Designing a minibinder against a Flavobacterium thioredoxin domain-containing protein

A site that mixes aromatic rings with acidic and basic side chains poses a double problem: a binder must cover nonpolar surface while replacing the water it strips from polar groups. The site considered here, on a thioredoxin domain-containing protein from Flavobacterium, was of this kind.

Target sequence: MKNRILFFILLFTFLSNAQENCNLQFSKKDEIYAIDTKDLKCIAENSKTKNTIFFTFGVWCKPCRLHLPNAIQFSIENNIDLYILLVEAEGDEKTKEAIKYLKGIKEDIKIVILKDELYGTKRSEKNKKFVTEITPKDFENIDDYSKYILLNNKGEILMVTNWKDNNGNDWRDDSKMIQKKILPLL

Starting binder, a helical protein of 91 residues: SEAEQKIAHFPGDEEAERLREMFALFSEEDLRALIEAIEKKDRARVKEIVERAAKEAGAEGYLDLFDQNFGDNPSDSRLEVLKILVDQVLA

Computed backbone of the complex, before any changes:
């Protein structure tokens, strides 16, 4: 029964630098950090890597599940600081299910969640408000999921992808979209 | 297809099927009124129709799923998906 203590120590180790500099809010309900747009930019600014990606994820989201392996592999290959950003309510059953799913794929995967206090608890309204905040004016504002939010180490958003960015390809496989839309911006 | 892709990216296939199950219980008059409200982007009317028709059909159990995916003020992209789901039931 000590797995929670060991897990907390490992998570603290991976996030300690960002936590110290960004004063991240800990969600006791899920034992992960809850973030907003300011926190997202702060994490990127304080990363040891040139680039940071936040990948939006819901366990019910088939494209999210299908694309996740590519997001992980691309981040490893290019030394990108990858965070999986959960979009359900804090403490929700689907949030707990998502954390379990993600840890099953990669035990040390970094998971953060959108703050209920700022974005609410309803899935669609939570994501709508967040996506509106982080999508630069030059990008289409689509509140879908499986989004790559790419930042440089100055906290500047370089790309926010949506489902149209994979047009012309099999939507189940985003590898060509990653190569065309994300890789050139690194 | 584009419709399949949009459904997968918003409610997802499993939740989309459950939402279509709810809409299949609505009268044709209510489904057509719902399409009109969606086309006018009258979000308050959309929610009113769905809540009333679900209650009349004894389908209140679906309303939490609807609320999670569309809420009170769905984006234009989500209204487009909603119309696709209702059109699929009317077809």
């Amino acid at each position: 029964m000590k797995n929670r203590i060991l897990f907390f120590i490992l998570l603290f180790t991976f996030l300690s630098n960002a936590q110290e500099n960004c004063n991240l809010q800990f969600s006791k309900k899920d034992e992960i950090y809850a973030i907003d747009t300011k926190d997202l930019k702060c994490i990127a600014e304080n990363s040891k890597t040139k680039n940071t990606i936040f990948f939006t994820f819901g366990v019910w989201c088939k494209p999210c599940r299908l694309h996740l392996p590519n997001a992980i592999q691309f981040s490893i290959e290019n030394n990108i600081d990858l965070y999986i950003l959960l979009v359900e309510a804090e403490g929700d059953e689907k949030t707990k299910e998502a954390i379990k799913y993600l840890k099953g794929i990669k035990e040390d995967i970094k998971i953060v969640i959108l703050k209920d206090e700022l974005y609410g608890t309803k899935r669609s309204e939570k994501n709508k408000k967040f996506v509106t905040e982080i999508t630069p004016k030059d990008f289409e504002n689509i509140d879908d999921y499986s989004k790559y939010i790419l930042l440089n180490n100055k906290g500047e958003i370089l790309m926010v992808t949506n489902w149209k960015d994979n047009n012309g390809n099999d939507w189940r496989d985003d590898s060509k979209m990653i190569q065309k839309k994300i890789l050139p911006l690194l | 297809s584009e419709a399949e892709q949009k459904i997968a990216h918003f409610p997802g296939d499993e939740e989309a099927e459950r939402l279509r199950e709810m809409f299949a219980l609505f009268s044709e008059e209510d489904l057509r009124a719902l399409i009109e409200a969606i086309e006018k982007k009258d979000r308050a009317r959309v929610k009113e129709i769905v809540e009333r028709a679900a209650k009349e059909a004894g389908a209140e159990g679906y309303l939490d799923l609807f609320d999670q995916n569309f809420g009170d003020n769905p984006s234009d992209s989500r209204l487009e998906v909603l119309k696709i789901l209702v059109d699929q039931v009317l077809a």

All structures and changes in binding were computed, and none was checked by experiment.

In the starting model, the binder's first helix lay against target Pro63, Trp163 and Trp171 and reached the target loop bearing Asp143. Its fifth and sixth helices and the loop between them met the target's polar stretch from Lys122 to Lys128, along with Asp143 and Tyr145. Each step made one substitution in the parent, meaning the best binder so far.

Glu2→Ala, in the first helix, left the ranking essentially unchanged. The glutamate had rested against target Trp163, whereas alanine made no lasting contact, and binder Gly71 lost a backbone hydrogen bond to target Ser124. Neither contact seemed to matter much, and the parent was retained.

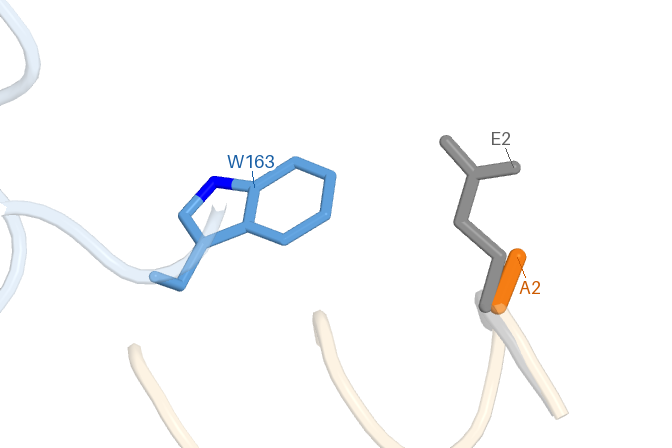
Glu2→Ala beside target Trp163, with the old side chain in gray, the new one in orange and the target in blue. In every panel, a dashed line is a polar contact in that particular model; only those that persist from model to model count as bonds in the text.

Glu2→Gln was also computed to be neutral and was set aside. Glutamine kept the length of glutamate without its charge but only grazed target Trp163, suggesting that this position contributed little.

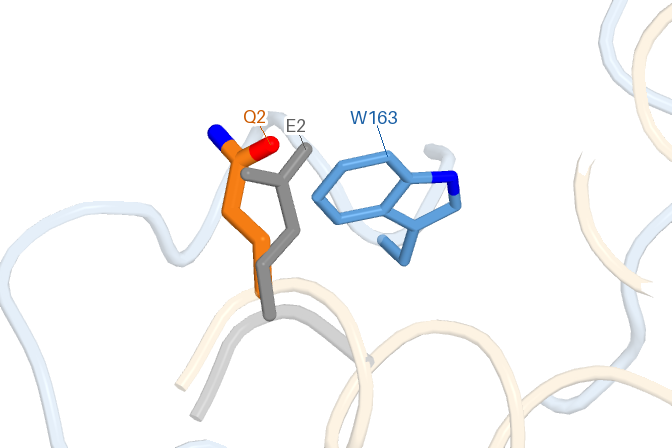
Glu2→Gln beside target Trp163.

Leu25→Lys, in the second helix, ranked higher and gave a new parent. Neither residue made steady contact with the target, although binder Phe10 gained packing against target Ile142. An indirect effect was possible, but the contacts at position 25 did not explain the gain.

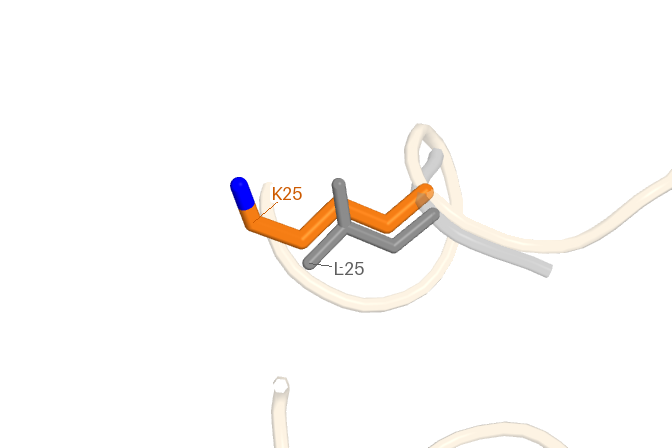
Leu25→Lys, with no target residue near enough to draw.

Phe10→Asn, in the first helix, made the design far less likely to bind, by the model, and was discarded. The ring had lain across target Ile142, Asp143 and Asp144, while asparagine only brushed Asp143 and Tyr145. Even an acidic loop offers carbon surface, which the small polar amide probably could not cover.

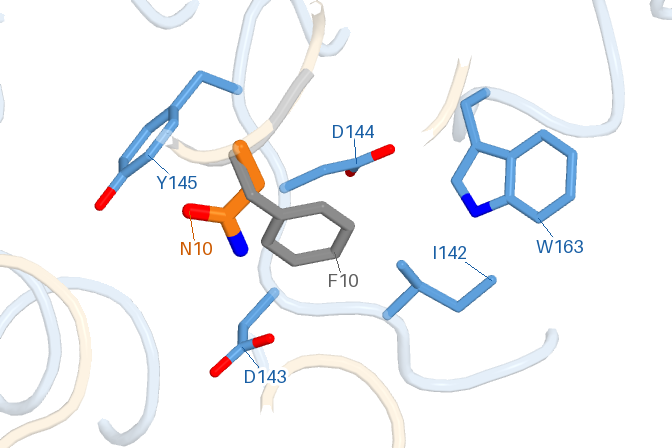
Phe10→Asn with target Ile142, Asp143, Asp144 and Tyr145.

His9→Phe, one position earlier, was computed to be favorable and was carried forward. Phenylalanine preserved histidine's packing against target Pro63, Trp163 and Trp171 and its main-chain hydrogen bond with Tyr145, and it also reached His67 and Ser146. A pocket lined by proline and tryptophans plausibly preferred a nonpolar group to an imidazole, whose nitrogens are costly to remove from water.

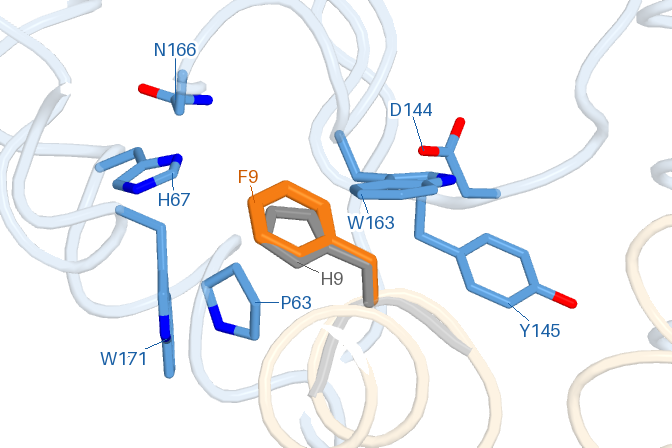
His9→Phe among target Pro63, His67, Tyr145, Trp163 and Trp171.

Gln5→Met, also in the first helix, ranked level with the parent and was not kept. Methionine still lay against target Trp163 and Trp171 but gave up the hydrogen bond to the Trp163 backbone, while binder Phe9 gained contact with target Asp144. Nonpolar packing may have offset the missing bond.

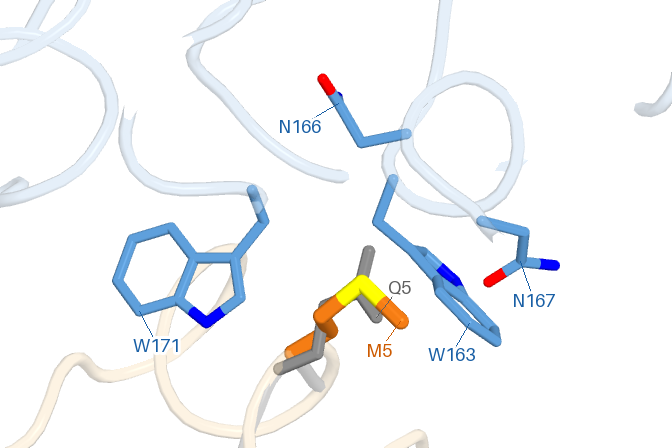
Gln5→Met near target Trp163, Asn167 and Trp171.

Lys6→Arg was expected neither to help nor to hurt, so lysine stayed. Both long, positive side chains leaned from the first helix onto target Trp163, and the guanidinium group found no additional partner.

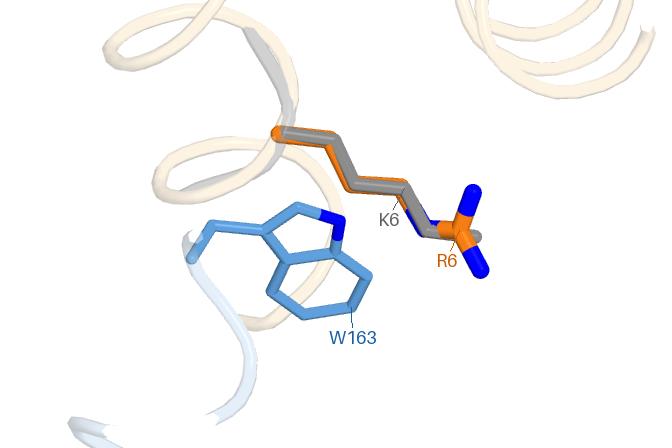
Lys6→Arg beside target Trp163.

With Phe9→Ser, the design ranked far lower, and the parent stood. Packing against target Pro63, His67, Ser146, Trp163 and Trp171 gave way to glancing contacts with Trp60, Cys61, Pro63 and Tyr145, and the main-chain bond to Tyr145 disappeared. Serine was presumably too small and polar to fill the pocket. A hydrogen bond gained between binder Asn69 and target Arg123 did not make up the loss.

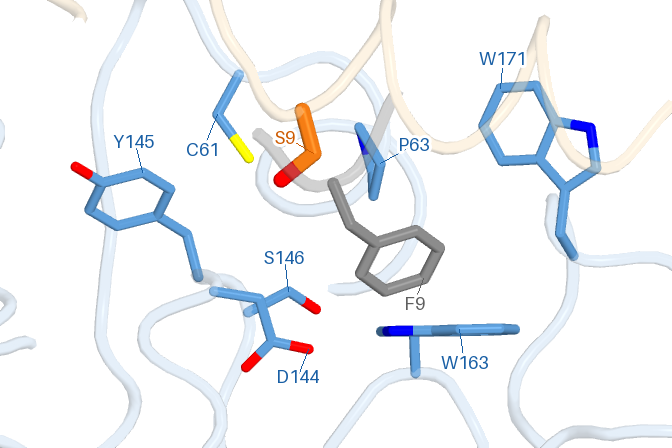
Phe9→Ser among target Cys61, Pro63, Tyr145, Trp163 and Trp171.

Arg78→Thr, in the sixth helix, was expected to hurt and was dropped. Arginine had formed a salt bridge with target Asp143, hydrogen-bonded to that residue's backbone and to Tyr145, and packed against both residues and Ser124. Threonine managed only a hydrogen bond to Asp143, and contacts elsewhere shifted, with binder Ala8 leaving target Pro63. A short neutral side chain apparently could not replace this network.

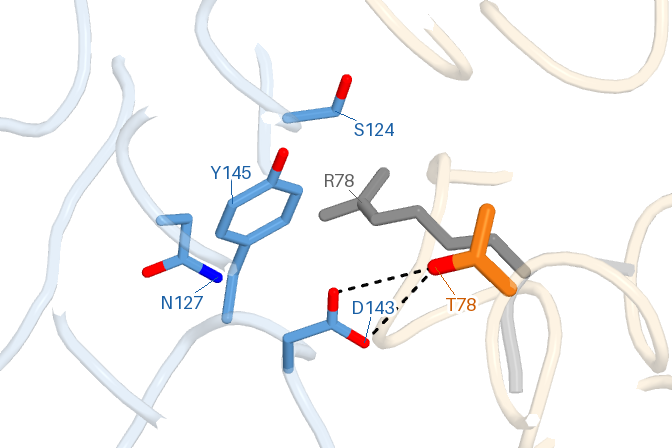
Arg78→Thr with target Ser124, Asp143 and Tyr145.

Arg78→Phe was computed to be strongly unfavorable, so arginine remained. The ring held no steady contact with the target, and gains elsewhere, such as binder Glu15 against target Trp60, did not compensate. Bulk without charge or hydrogen-bond donors seemed a poor match for this polar patch.

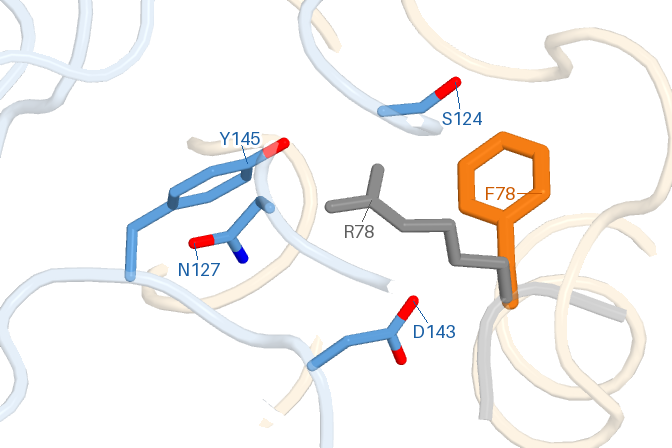
Arg78→Phe with target Ser124, Asp143 and Tyr145.

Gln68→Glu, in the fifth helix, made no clear difference to the ranking and was not adopted. Hydrogen bonds to the target Arg123 backbone and to Ser124 persisted. The new negative charge sat near target Glu88, and binder Asp72 lost a salt bridge to target Lys122, without an evident net cost.

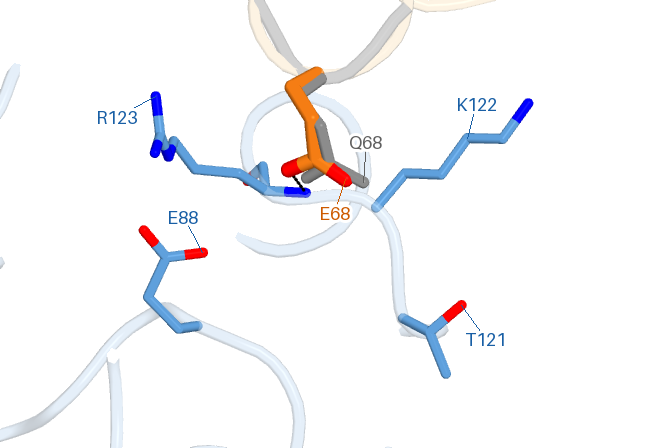
Gln68→Glu near target Glu88, Lys122 and Arg123.

Gln68→Met left the design about as likely to bind, by the model, and the parent was unchanged. Methionine traded the hydrogen bond to target Arg123 for packing against it, and the salt bridge from binder Asp72 was again lost. All three residues tried here bonded to target Ser124 through their main chain, which may explain the tolerance.

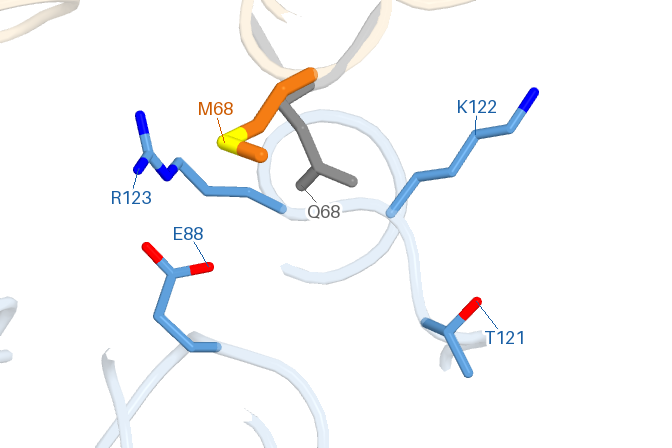
Gln68→Met near target Glu88, Lys122 and Arg123.

Arg78→Gln ranked lower and was rejected. Glutamine touched target Asp143 and hydrogen-bonded to it and to the Ser124 backbone, but lacked the salt bridge and the contacts with Tyr145. Binder Gln5 also lost its bond to target Trp163, though the fifth helix gained contacts. Taken with threonine and phenylalanine, this suggested a need for arginine's combination of charge, reach and donors.

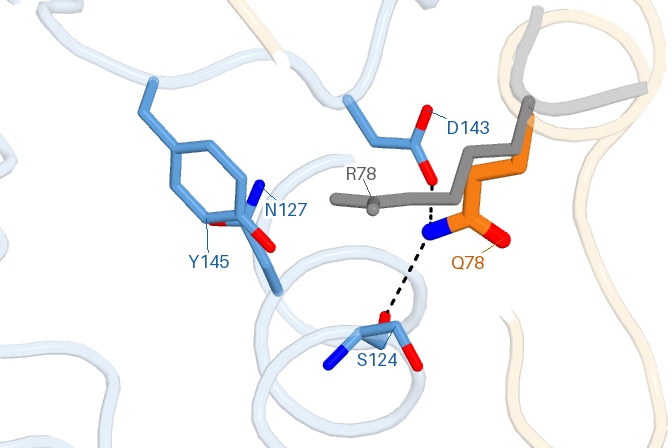
Arg78→Gln with target Ser124, Asp143 and Tyr145.

Pro11→Val, in the loop after the first helix, was expected to help and entered the parent. Valine, like proline, only skimmed target Trp60, but nearby binder residues gained packing: Phe9 against target Asp144, Phe10 against Trp163 and Glu15 against Trp60. Releasing proline's backbone constraint may have let them settle closer.

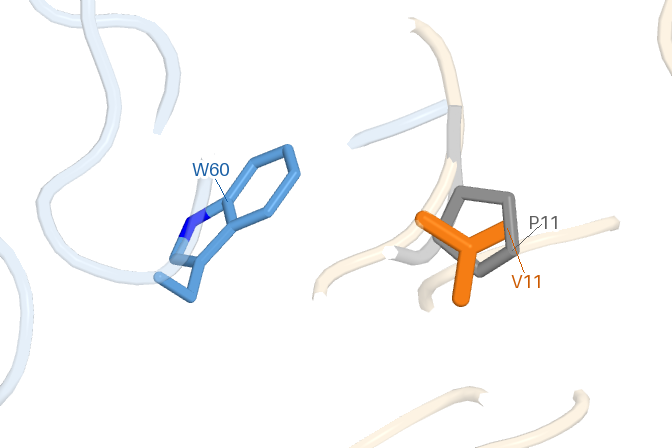
Pro11→Val beside target Trp60.

Phe9→Ile was computed to be roughly neutral, and phenylalanine was kept. Isoleucine packed against target Pro63, Asp144, Tyr145 and Trp163, but lost His67, Ser146, Trp171 and the main-chain bond to Tyr145. Binder Gln5 and Ala8 also lost contacts. That the ranking held suggested that nonpolar bulk mattered more here than aromaticity.

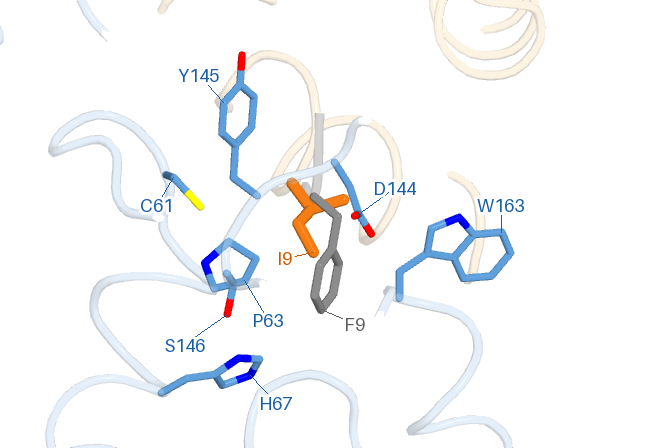
Phe9→Ile among target Pro63, His67, Asp144, Tyr145 and Trp163.

The best design carried His9→Phe + Pro11→Val + Leu25→Lys. It ranked far higher than the start, and its interface was predicted with confidence.

Final sequence: SEAEQKIAFFVGDEEAERLREMFAKFSEEDLRALIEAIEKKDRARVKEIVERAAKEAGAEGYLDLFDQNFGDNPSDSRLEVLKILVDQVLA

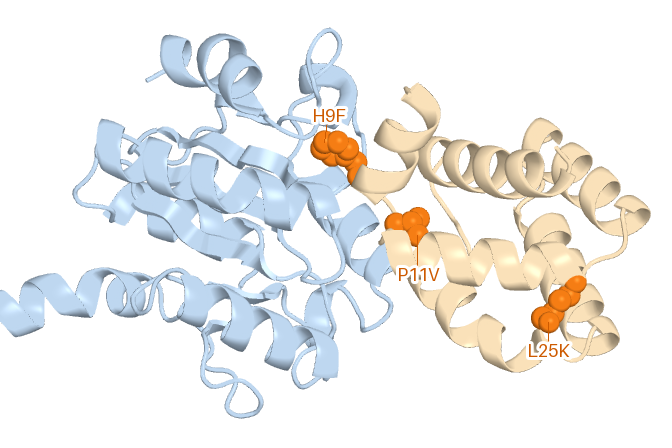
The final complex, with the target in pale blue, the binder in pale orange and the substituted side chains as orange spheres.

The predictions favored an interface carried by binder positions 9, 10 and 78. Position 9 called for a sizeable nonpolar side chain, phenylalanine or isoleucine, against target Pro63 and Trp163. Position 10 favored phenylalanine across target Ile142 to Asp144, and position 78 favored arginine linking target Asp143 and Tyr145. Valine at 11 and lysine at 25 were also preferred, probably for indirect reasons, while positions 2, 5, 6 and 68 tolerated the substitutions tried. The changes to avoid, by the model, were small polar residues at 9 or 10 and uncharged replacements for Arg78, above all phenylalanine.